# Reading an Antibody Interface on Aspartate 1-Decarboxylase

Target sequence, aspartate 1-decarboxylase: MQRFMMKSKIHRAIVTDANLNYQGSITIDKNLMELADILPNEKVQVLNINNGARFDTYAIEGERGSGTICINGAAARLCQVGDIIIIISYAIMDDEEAKNYKPKVIFVDENNKPVNM

Starting antibody Fv: VH: EVQLLESGGGLVQPGGSLRLSCAASGFTFSSFAMSWVRQAPGKGLEWVSSISRSGDYSYYADSVKGRFTISRDNSKNTLYLQMNSLRAEDTAVYYCAREDSAFGTPKQAFDVWGQGTTVTVSS VL: QAVLTQPASLSASPGASASLTCTLRSGFDVGDFSIYWYQQKPGSPPQYLLRYYSDSNKQQGSGVPSRFSGSKDASANAGILLISGLQSEDEADYYCMINYYTAQVFGGGTKLTVL

A model of the two together, with the target as the first chain:
């Protein structure tokens, strides 16, 4: 039996930009993507703490150390600069793997710098 | 009119302690992450420590971890560096620097610098 | 194994151009980083010049003349500071910097002499 499991999350990151006129995606500081084991074009779920919005998109790389979290495309209607979000990646795991897997949780400061490296 | 003014430098013996202060004016201090950067005589720039705008998160160069403590008081617009267990290699001019990180879009350039305060660690 | 390597010195004539390099160590890709540049004159604190990530993602420091510009040489794995129309007041030490996770990493600096 296979299960959808939370693989990683970036917890309470701050939206730094929102760009309605780009193709749908979320741009994420490459350092954060690596810490959270998120590949380019990987599907992620975004939860907006400020307004309760929840949507799926795919990740693209932002410059390292920038703290960039940019919401691109139609989802820009669901986020404002300064909003606090959670970015979640999922994986399909066999039952045995799922029982032993420890998700990666990345905490960030007010500038999206990782605090638990 | 944006200004940073360091103070608290001086001569200290190895193993001693100093506390540096940086008075900020002309900007909303609590909106910016702050850093200490040092420069040994005749040498290049070395990042020492950074602190988030709230003061809740602090970061240190490996060379100073466990010996230095960065802090801030946003009600007084002041950044601090407590330096303990000082060594000869800590001898430097210590600069207070502002990170360009206002409004949640961090650029992380050091866009404003103080004049520096000199720390000499010598027996 | 310094992360950023800069030549110790460079000389150029007034009115000419100077190209200052900041080479990243193997294992770092210059394409991934903003390269920050600072100028320091004797007896003074450093001053921020500019940041370069790409032609569409760059920043000139406040009051910095447009004759200062940034670029990258991907084949050399290097950031570049170009100073055109050199003036005598451009004689200074120049430092590059990157942000690496939570640390700021400086190059060793280049002393530019204008002769």
């Amino acid at each position: 039996m296979q299960r959808f499991m939370m693989k990683s999350k970036i917890h309470r990151a701050i939206v730094t930009d929102a760009n309605l006129n780009y193709q749908g995606s979320i741009t994420i500081d490459k350092n954060l993507m690596e810490l959270a084991d998120i590949l380019p074009n990987e599907k992620v779920q975004v939860l907006n703490i400020n307004n309760g919005a929840r949507f799926d998109t795919y990740a693209i790389e932002g410059e390292r150390g920038s703290g960039t979290i940019c919401i691109n495309g139609a989802a820009a209607r669901l986020c404002q600069v300064g909003d606090i979000i959670i970015i979640i990646s999922y994986a399909i795991m066999d039952d045995e793997e799922a029982k032993n897997y420890k998700p990666k949780v990345i905490f960030v400061d007010e500038n999206n710098k990782p605090v638990n490296m | 009119e944006v200004q940073l003014l360091e103070s608290g430098g001086g001569l200290v013996q190895p193993g001693g302690s100093l506390r540096l202060s940086c008075a900020a004016s002309g900007f909303t201090f609590s909106s910016f992450a702050m850093s200490w950067v040092r420069q040994a005589p005749g040498k290049g720039l070395e990042w020492v420590s950074s602190i988030s705008r709230s003061g809740d998160y602090s970061y240190y160069a490996d060379s100073v971890k466990g010996r230095f403590t960065i802090s801030r008081d946003n009600s007084k617009n002041t950044l601090y560096l407590q330096m303990n267990s000082l060594r000869a290699e800590d001898t430097a001019v210590y600069y207070c620097a502002r990170e360009d990180s206002a409004f949640g879009t961090p650029k992380q350039a050091f866009d404003v610098w103080g004049q520096g305060t000199t720390v000499t660690v010598s027996s | 194994q310094a992360v950023l390597t800069q030549p110790a010195s460079l000389s150029a004539s007034p009115g000419a151009s100077a190209s200052l390099t900041c080479t990243l160590r193997s294992g770092f890709d210059v394409g991934d980083f903003s390269i920050y540049w600072y100028q320091q004159k004797p007896g003074s604190p450093p001053q921020y010049l500019l940041r370069y990530y790409s032609d569409s993602n760059k920043q000139q420091g406040s009051g910095v003349p447009s004759r200062f510009s940034g670029s990258k040489d991907a084949s050399a794995n290097a950031g570049i500071l170009l100073i055109s129309g050199l003036q005598s007041e451009d004689e200074a030490d120049y430092y590059c910097m990157i942000n690496y996770y939570t640390a700021q990493v400086f190059g060793g600096g280049t002393k530019l002499t204008v002769l």

Binder residues carry H: for the heavy chain or L: for the light chain, and target residues have no prefix. Numbering is sequential along each chain. All structures and binding outcomes were computational predictions, and none was measured.

The site consisted largely of charged loops. In the starting model, CDR-H2 faced Asp109, Glu110 and Val115, while H:Glu99 in CDR-H3 paired with Lys113. The light chain gathered around Glu63 and Arg64, and also reached Pro114, Met117 and a helix bearing Lys30, Asn31, Glu34 and Leu35. This design served as the first running best.

## 1. H:Y57G

H:Y57G, in CDR-H2, was inferior to the start by the score and was dropped. The tyrosine had rested against Asp109, Glu110 and Val115, whereas glycine made no lasting contact. Losing a ring broad enough to cover several target residues was the likely cost.

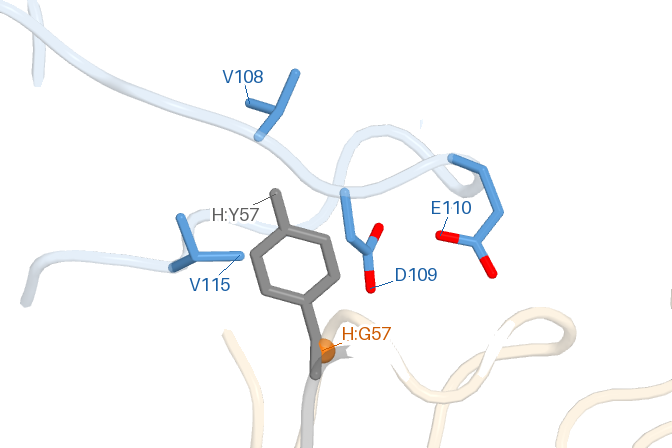
H:Y57G beside Asp109, Glu110 and Val115, with the old side chain in gray, the new residue in orange and the target residues in blue. Each close-up shows one of several predicted models, with close polar atoms joined by dashes; some don't hold up in repeat predictions, and the text doesn't count them.

## 2. H:S101N

The score was about level for H:S101N in CDR-H3, so the start remained the running best. Serine had only grazed Asn111, and the longer asparagine settled against it. Closer contact between these polar residues brought no evident benefit.

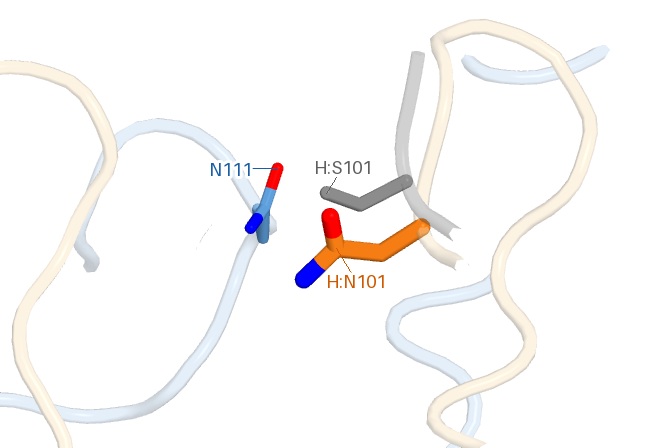
H:S101N next to Asn111.

## 3. H:R53Y

H:R53Y, in CDR-H2, proved inferior and was not kept. Both side chains lay against Glu110, but only arginine hydrogen-bonded to its backbone. Elsewhere, H:Gln108 replaced H:Tyr59 against Lys113. Giving up a hydrogen bond and a positive charge beside an acidic loop plausibly accounted for the decline.

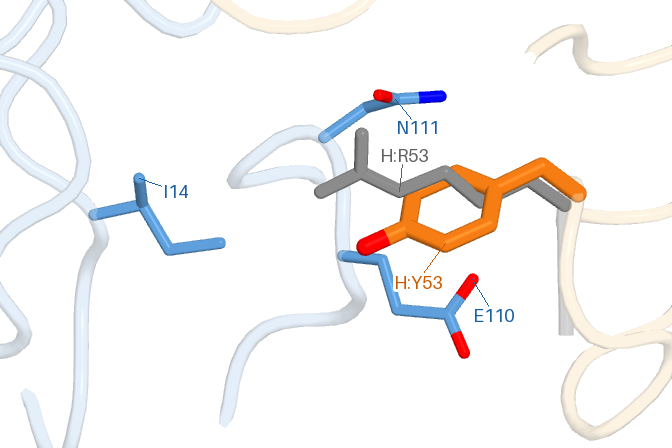
H:R53Y with Ile14, Glu110 and Asn111.

## 4. H:P106N

With H:P106N in CDR-H3, the design roughly tied the running best, and proline stayed. Proline had leaned on Asn111, while asparagine met Ser66 and Gly67. One set of contacts apparently substituted for the other.

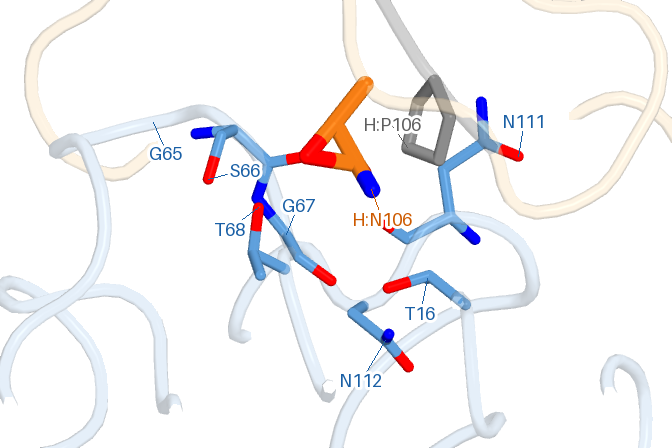
H:P106N among Ser66, Gly67 and Asn111.

## 5. H:S52H/H:S101H

The double mutation H:S52H/H:S101H was far inferior by the score and was discarded. H:Ser52 had hydrogen-bonded to Glu110, and H:Ser101 had brushed Asn111. The variant could not be placed reliably on the target, leaving its contacts unknown. Histidine rings may have crowded spaces that suited serine, but neither mutation was tested alone.

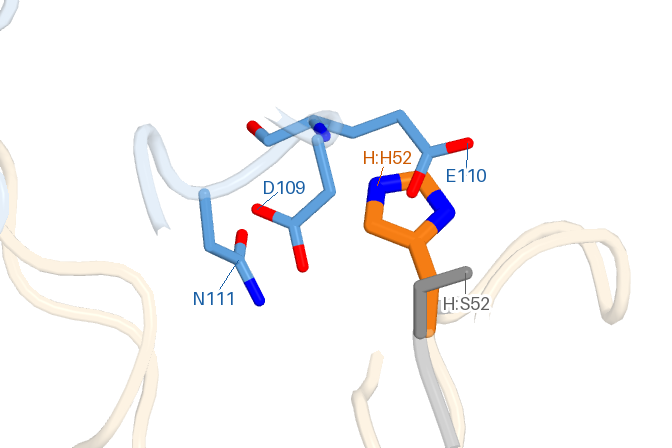
H:S52H near Asp109, Glu110 and Asn111, with the variant overlaid on the earlier design's pose.

## 6. H:K107I/L:N57K

The double mutation H:K107I/L:N57K was superior by the score and became the running best. Neither lysine nor isoleucine at H:107, in CDR-H3, held a stable target contact. In CDR-L2, L:Asn57 had hydrogen-bonded to Glu63, which the incoming lysine only skimmed. Meanwhile, H:Phe103 gained contact with Val81.

The benefit could have come from this hydrophobic contact, or from placing a positive charge near Glu63. Because the mutations arrived together, neither could be credited separately.

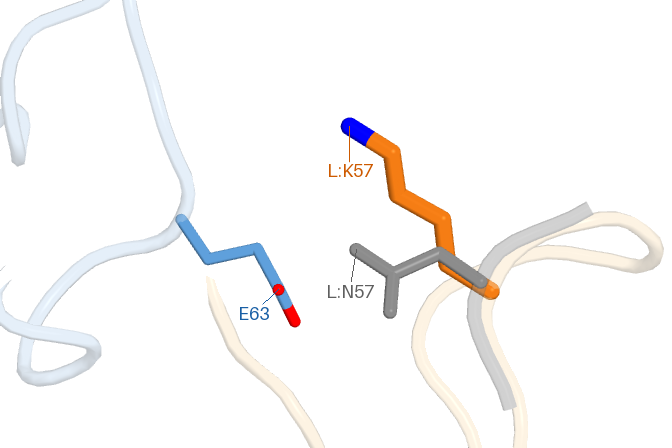
L:N57K beside Glu63.

## 7. L:Y53R

L:Y53R, in CDR-L2, came out far inferior to the running best, so tyrosine was retained. The ring had lain against Glu63, and arginine preserved that contact while adding a salt bridge. These contacts did not explain the large decline. The ring's shape may have mattered, or another cation may have been unwelcome where L:Arg51 already paired with Glu63 and L:Lys57 stood nearby.

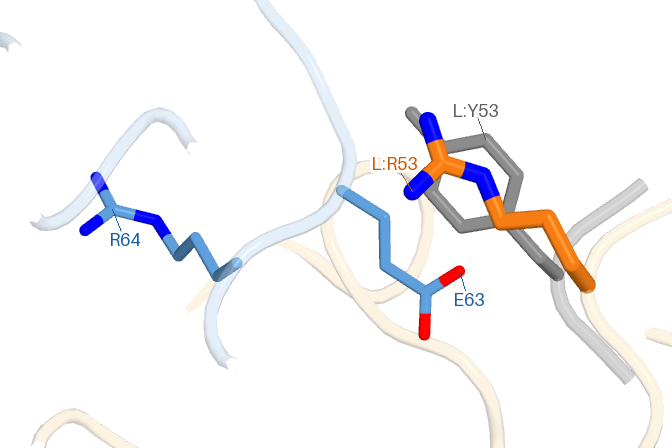
L:Y53R with Glu63 and Arg64.

## 8. L:T102N

L:T102N, in CDR-L3, gave a superior design and was carried forward. Threonine had sat against Pro114 and Met117. Asparagine kept the Met117 contact and hydrogen-bonded to the backbone of Pro114, while neighbouring L:Tyr101 came to rest on that proline. Proline's backbone offers a carbonyl acceptor, and the longer amide side chain probably placed a donor within reach of it.

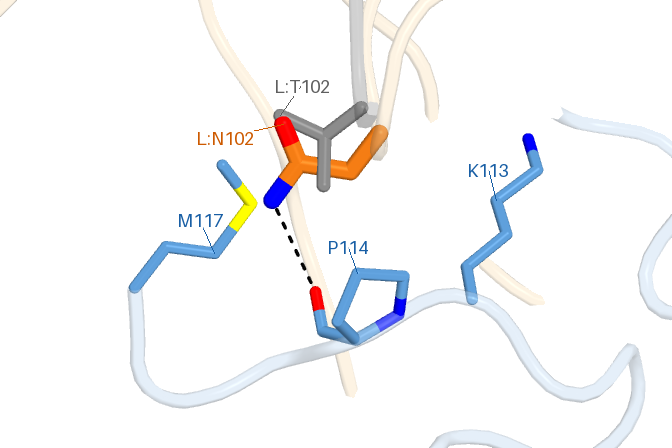
L:T102N facing Lys113, Pro114 and Met117.

## 9. H:S54N/L:N102V

By the score, H:S54N/L:N102V was inferior, and both mutations were dropped. Valine touched Pro114 and Met117, but its side chain could not supply the hydrogen bond. In CDR-H2, H:Asn54 scarcely reached Glu110, to which serine had hydrogen-bonded. H:Ser52 also lost its bond to Glu110 and its contact with Asp109, although H:Arg53 gained a backbone hydrogen bond with Glu110. The losses on either chain, or both, could have been responsible.

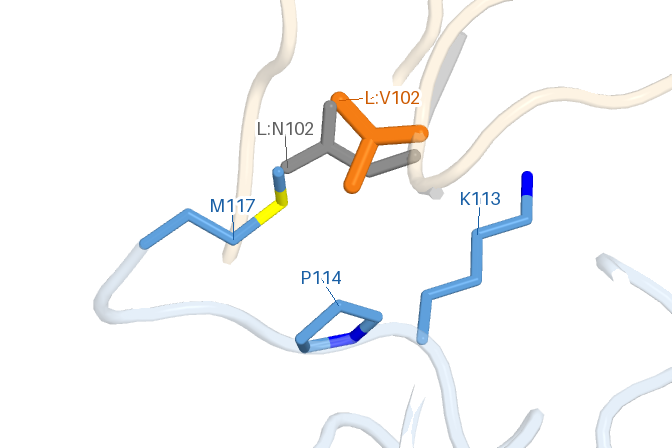
L:N102V facing Lys113, Pro114 and Met117.

## 10. H:T105S

H:T105S left the score essentially unchanged and was not adopted. This CDR-H3 threonine had made glancing contact with Glu63 and Thr68, and serine did the same with Ser66. At such a peripheral position, a methyl group seemed to matter little.

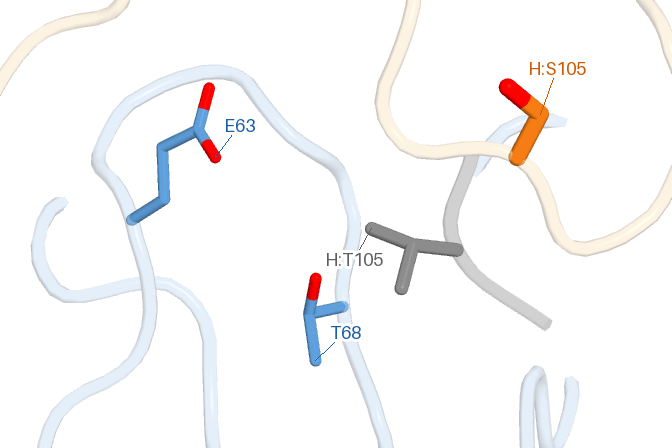
H:T105S near Glu63 and Thr68.

## 11. H:Y57R

H:Y57R produced a far inferior design, which was set aside. Arginine lay against Ile14, giving up tyrosine's contacts with Asp109, Glu110 and Val115, and the binder shifted on the target. H:Ser52 lost its hold on Asp109 and Glu110, and H:Arg53 no longer rested on Glu110. New light-chain contacts, including hydrogen bonds from L:Tyr101 to Asp29 and Asn31, did not compensate. Together with the glycine result, this suggested that the ring helped seat CDR-H2.

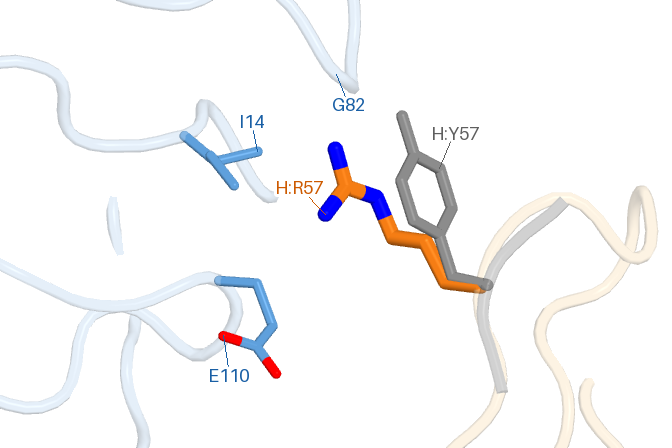
H:Y57R with Ile14, Gly82 and Glu110, with the old binder overlaid on the new pose.

## 12. L:S34N

L:S34N, in CDR-L1, scored on a par with the running best, and serine stayed. Both residues hydrogen-bonded to Glu63, so either seemed adequate for that role. A new salt bridge from L:Lys57 to Glu63 and contact between L:Asn102 and Lys113 yielded no net advantage.

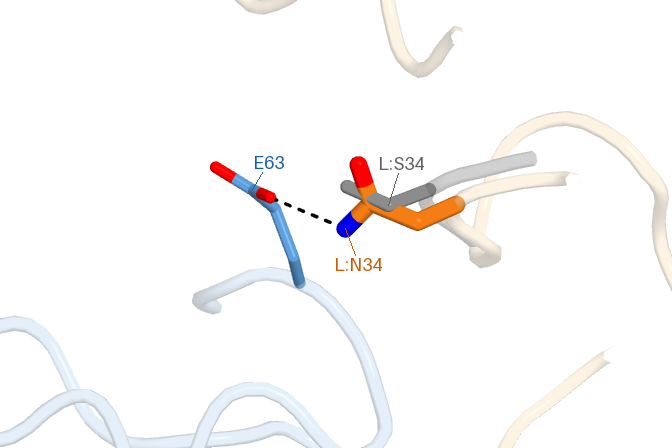
L:S34N beside Glu63.

## 13. H:S54T

The score hardly moved with H:S54T, which was not taken forward. Threonine preserved serine's hydrogen bond to Glu110 and added some packing against it. The shared hydroxyl was probably the useful feature.

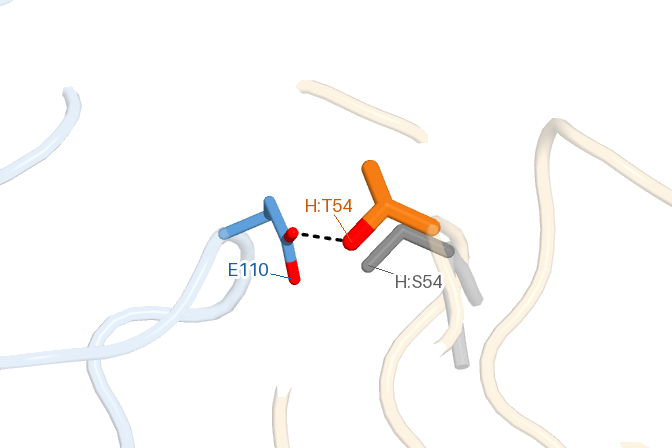
H:S54T beside Glu110.

## 14. H:D56R

H:D56R, in CDR-H2, was superior and took over as the running best. Aspartate had held a negative charge close to Glu110. Arginine made only marginal contact there, so relief of repulsion was a likelier explanation than direct pairing.

Changes elsewhere may also have contributed. H:Ser101 gained a backbone hydrogen bond with Asn111, L:Tyr101 gained one with Asn31, and H:Phe103 met Ile14, while H:Tyr57 lost its packing against Glu110.

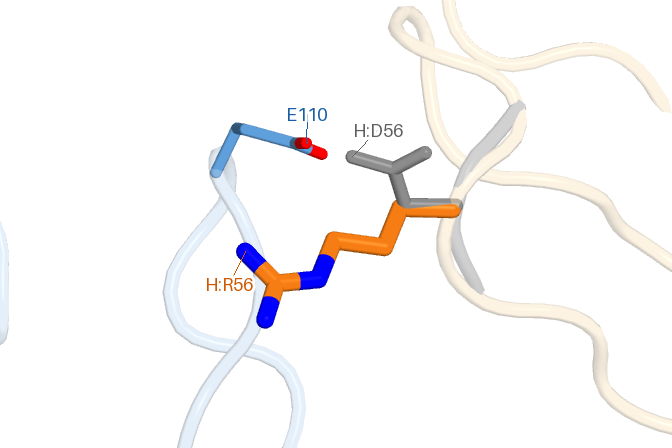
H:D56R beside Glu110.

## 15. H:S101N

Tried on the new running best, H:S101N again scored about level and was left out. The backbone hydrogen bond with Asn111 disappeared, and asparagine found no consistent partner. H:Phe103 moved from Ile14 and Gly82 to Val81, while H:Gly104 gained backbone hydrogen bonds with Thr16 and Thr68. CDR-H3 appeared to have alternative arrangements of similar merit.

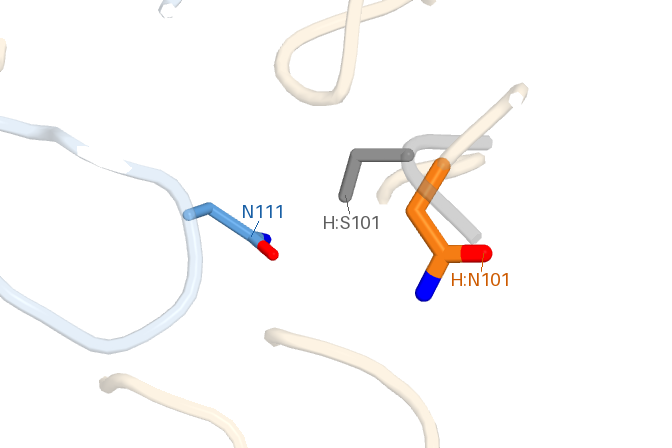
H:S101N shown with Asn111.

## The overall best design

The design from trial 14 was the overall best. It carried H:D56R/H:K107I/L:N57K/L:T102N, was far superior to the start by the score, and had a confidently predicted interface.

Final sequence: VH: EVQLLESGGGLVQPGGSLRLSCAASGFTFSSFAMSWVRQAPGKGLEWVSSISRSGRYSYYADSVKGRFTISRDNSKNTLYLQMNSLRAEDTAVYYCAREDSAFGTPIQAFDVWGQGTTVTVSS VL: QAVLTQPASLSASPGASASLTCTLRSGFDVGDFSIYWYQQKPGSPPQYLLRYYSDSKKQQGSGVPSRFSGSKDASANAGILLISGLQSEDEADYYCMINYYNAQVFGGGTKLTVL

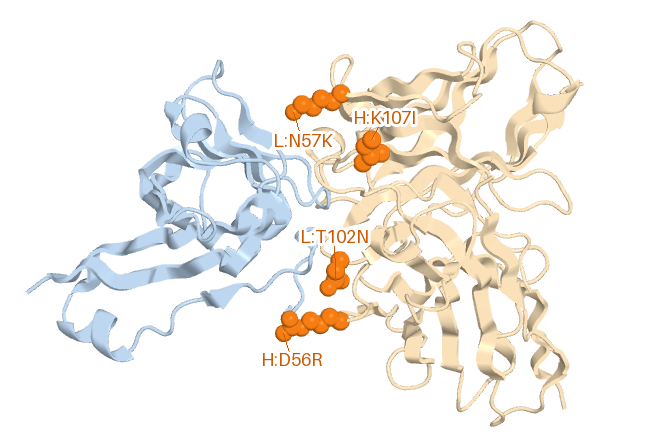
The whole final complex, with the target in pale blue, the binder in pale orange and the side chains that differ from the start as orange spheres.

## What this target wants from a binder

Around Asp109 and Glu110, the predictions favoured small hydroxyl side chains at H:52 and H:54, arginine at H:53, and arginine over aspartate at H:56. Tyrosine at H:57 covered Asp109 and Val115. H:Tyr59 and H:Glu99 completed this patch by engaging Asp109 and Lys113, although neither was varied.

Around Glu63, the models favoured tyrosine at L:53 and accepted serine or asparagine as the donor at L:34. L:Lys57 was supported only in combination with H:Ile107. At L:102, the preferred residue was asparagine, able to bond to the Pro114 backbone. Untested light-chain contacts included salt bridges from L:Arg51 to Glu63 and from L:Asp32 to Lys30 and Arg64, along with L:Tyr101 lying against the helix.

The predictions argued against replacing H:Tyr57 or L:Tyr53, even with an arginine that complemented nearby acids, and against an acid at H:56 or paired histidines at H:52 and H:101. Modest polar substitutions at H:101, H:105 and H:106 made little difference. Overall, they favoured preserving aromatic packing, placing donors precisely and avoiding like charges across the interface.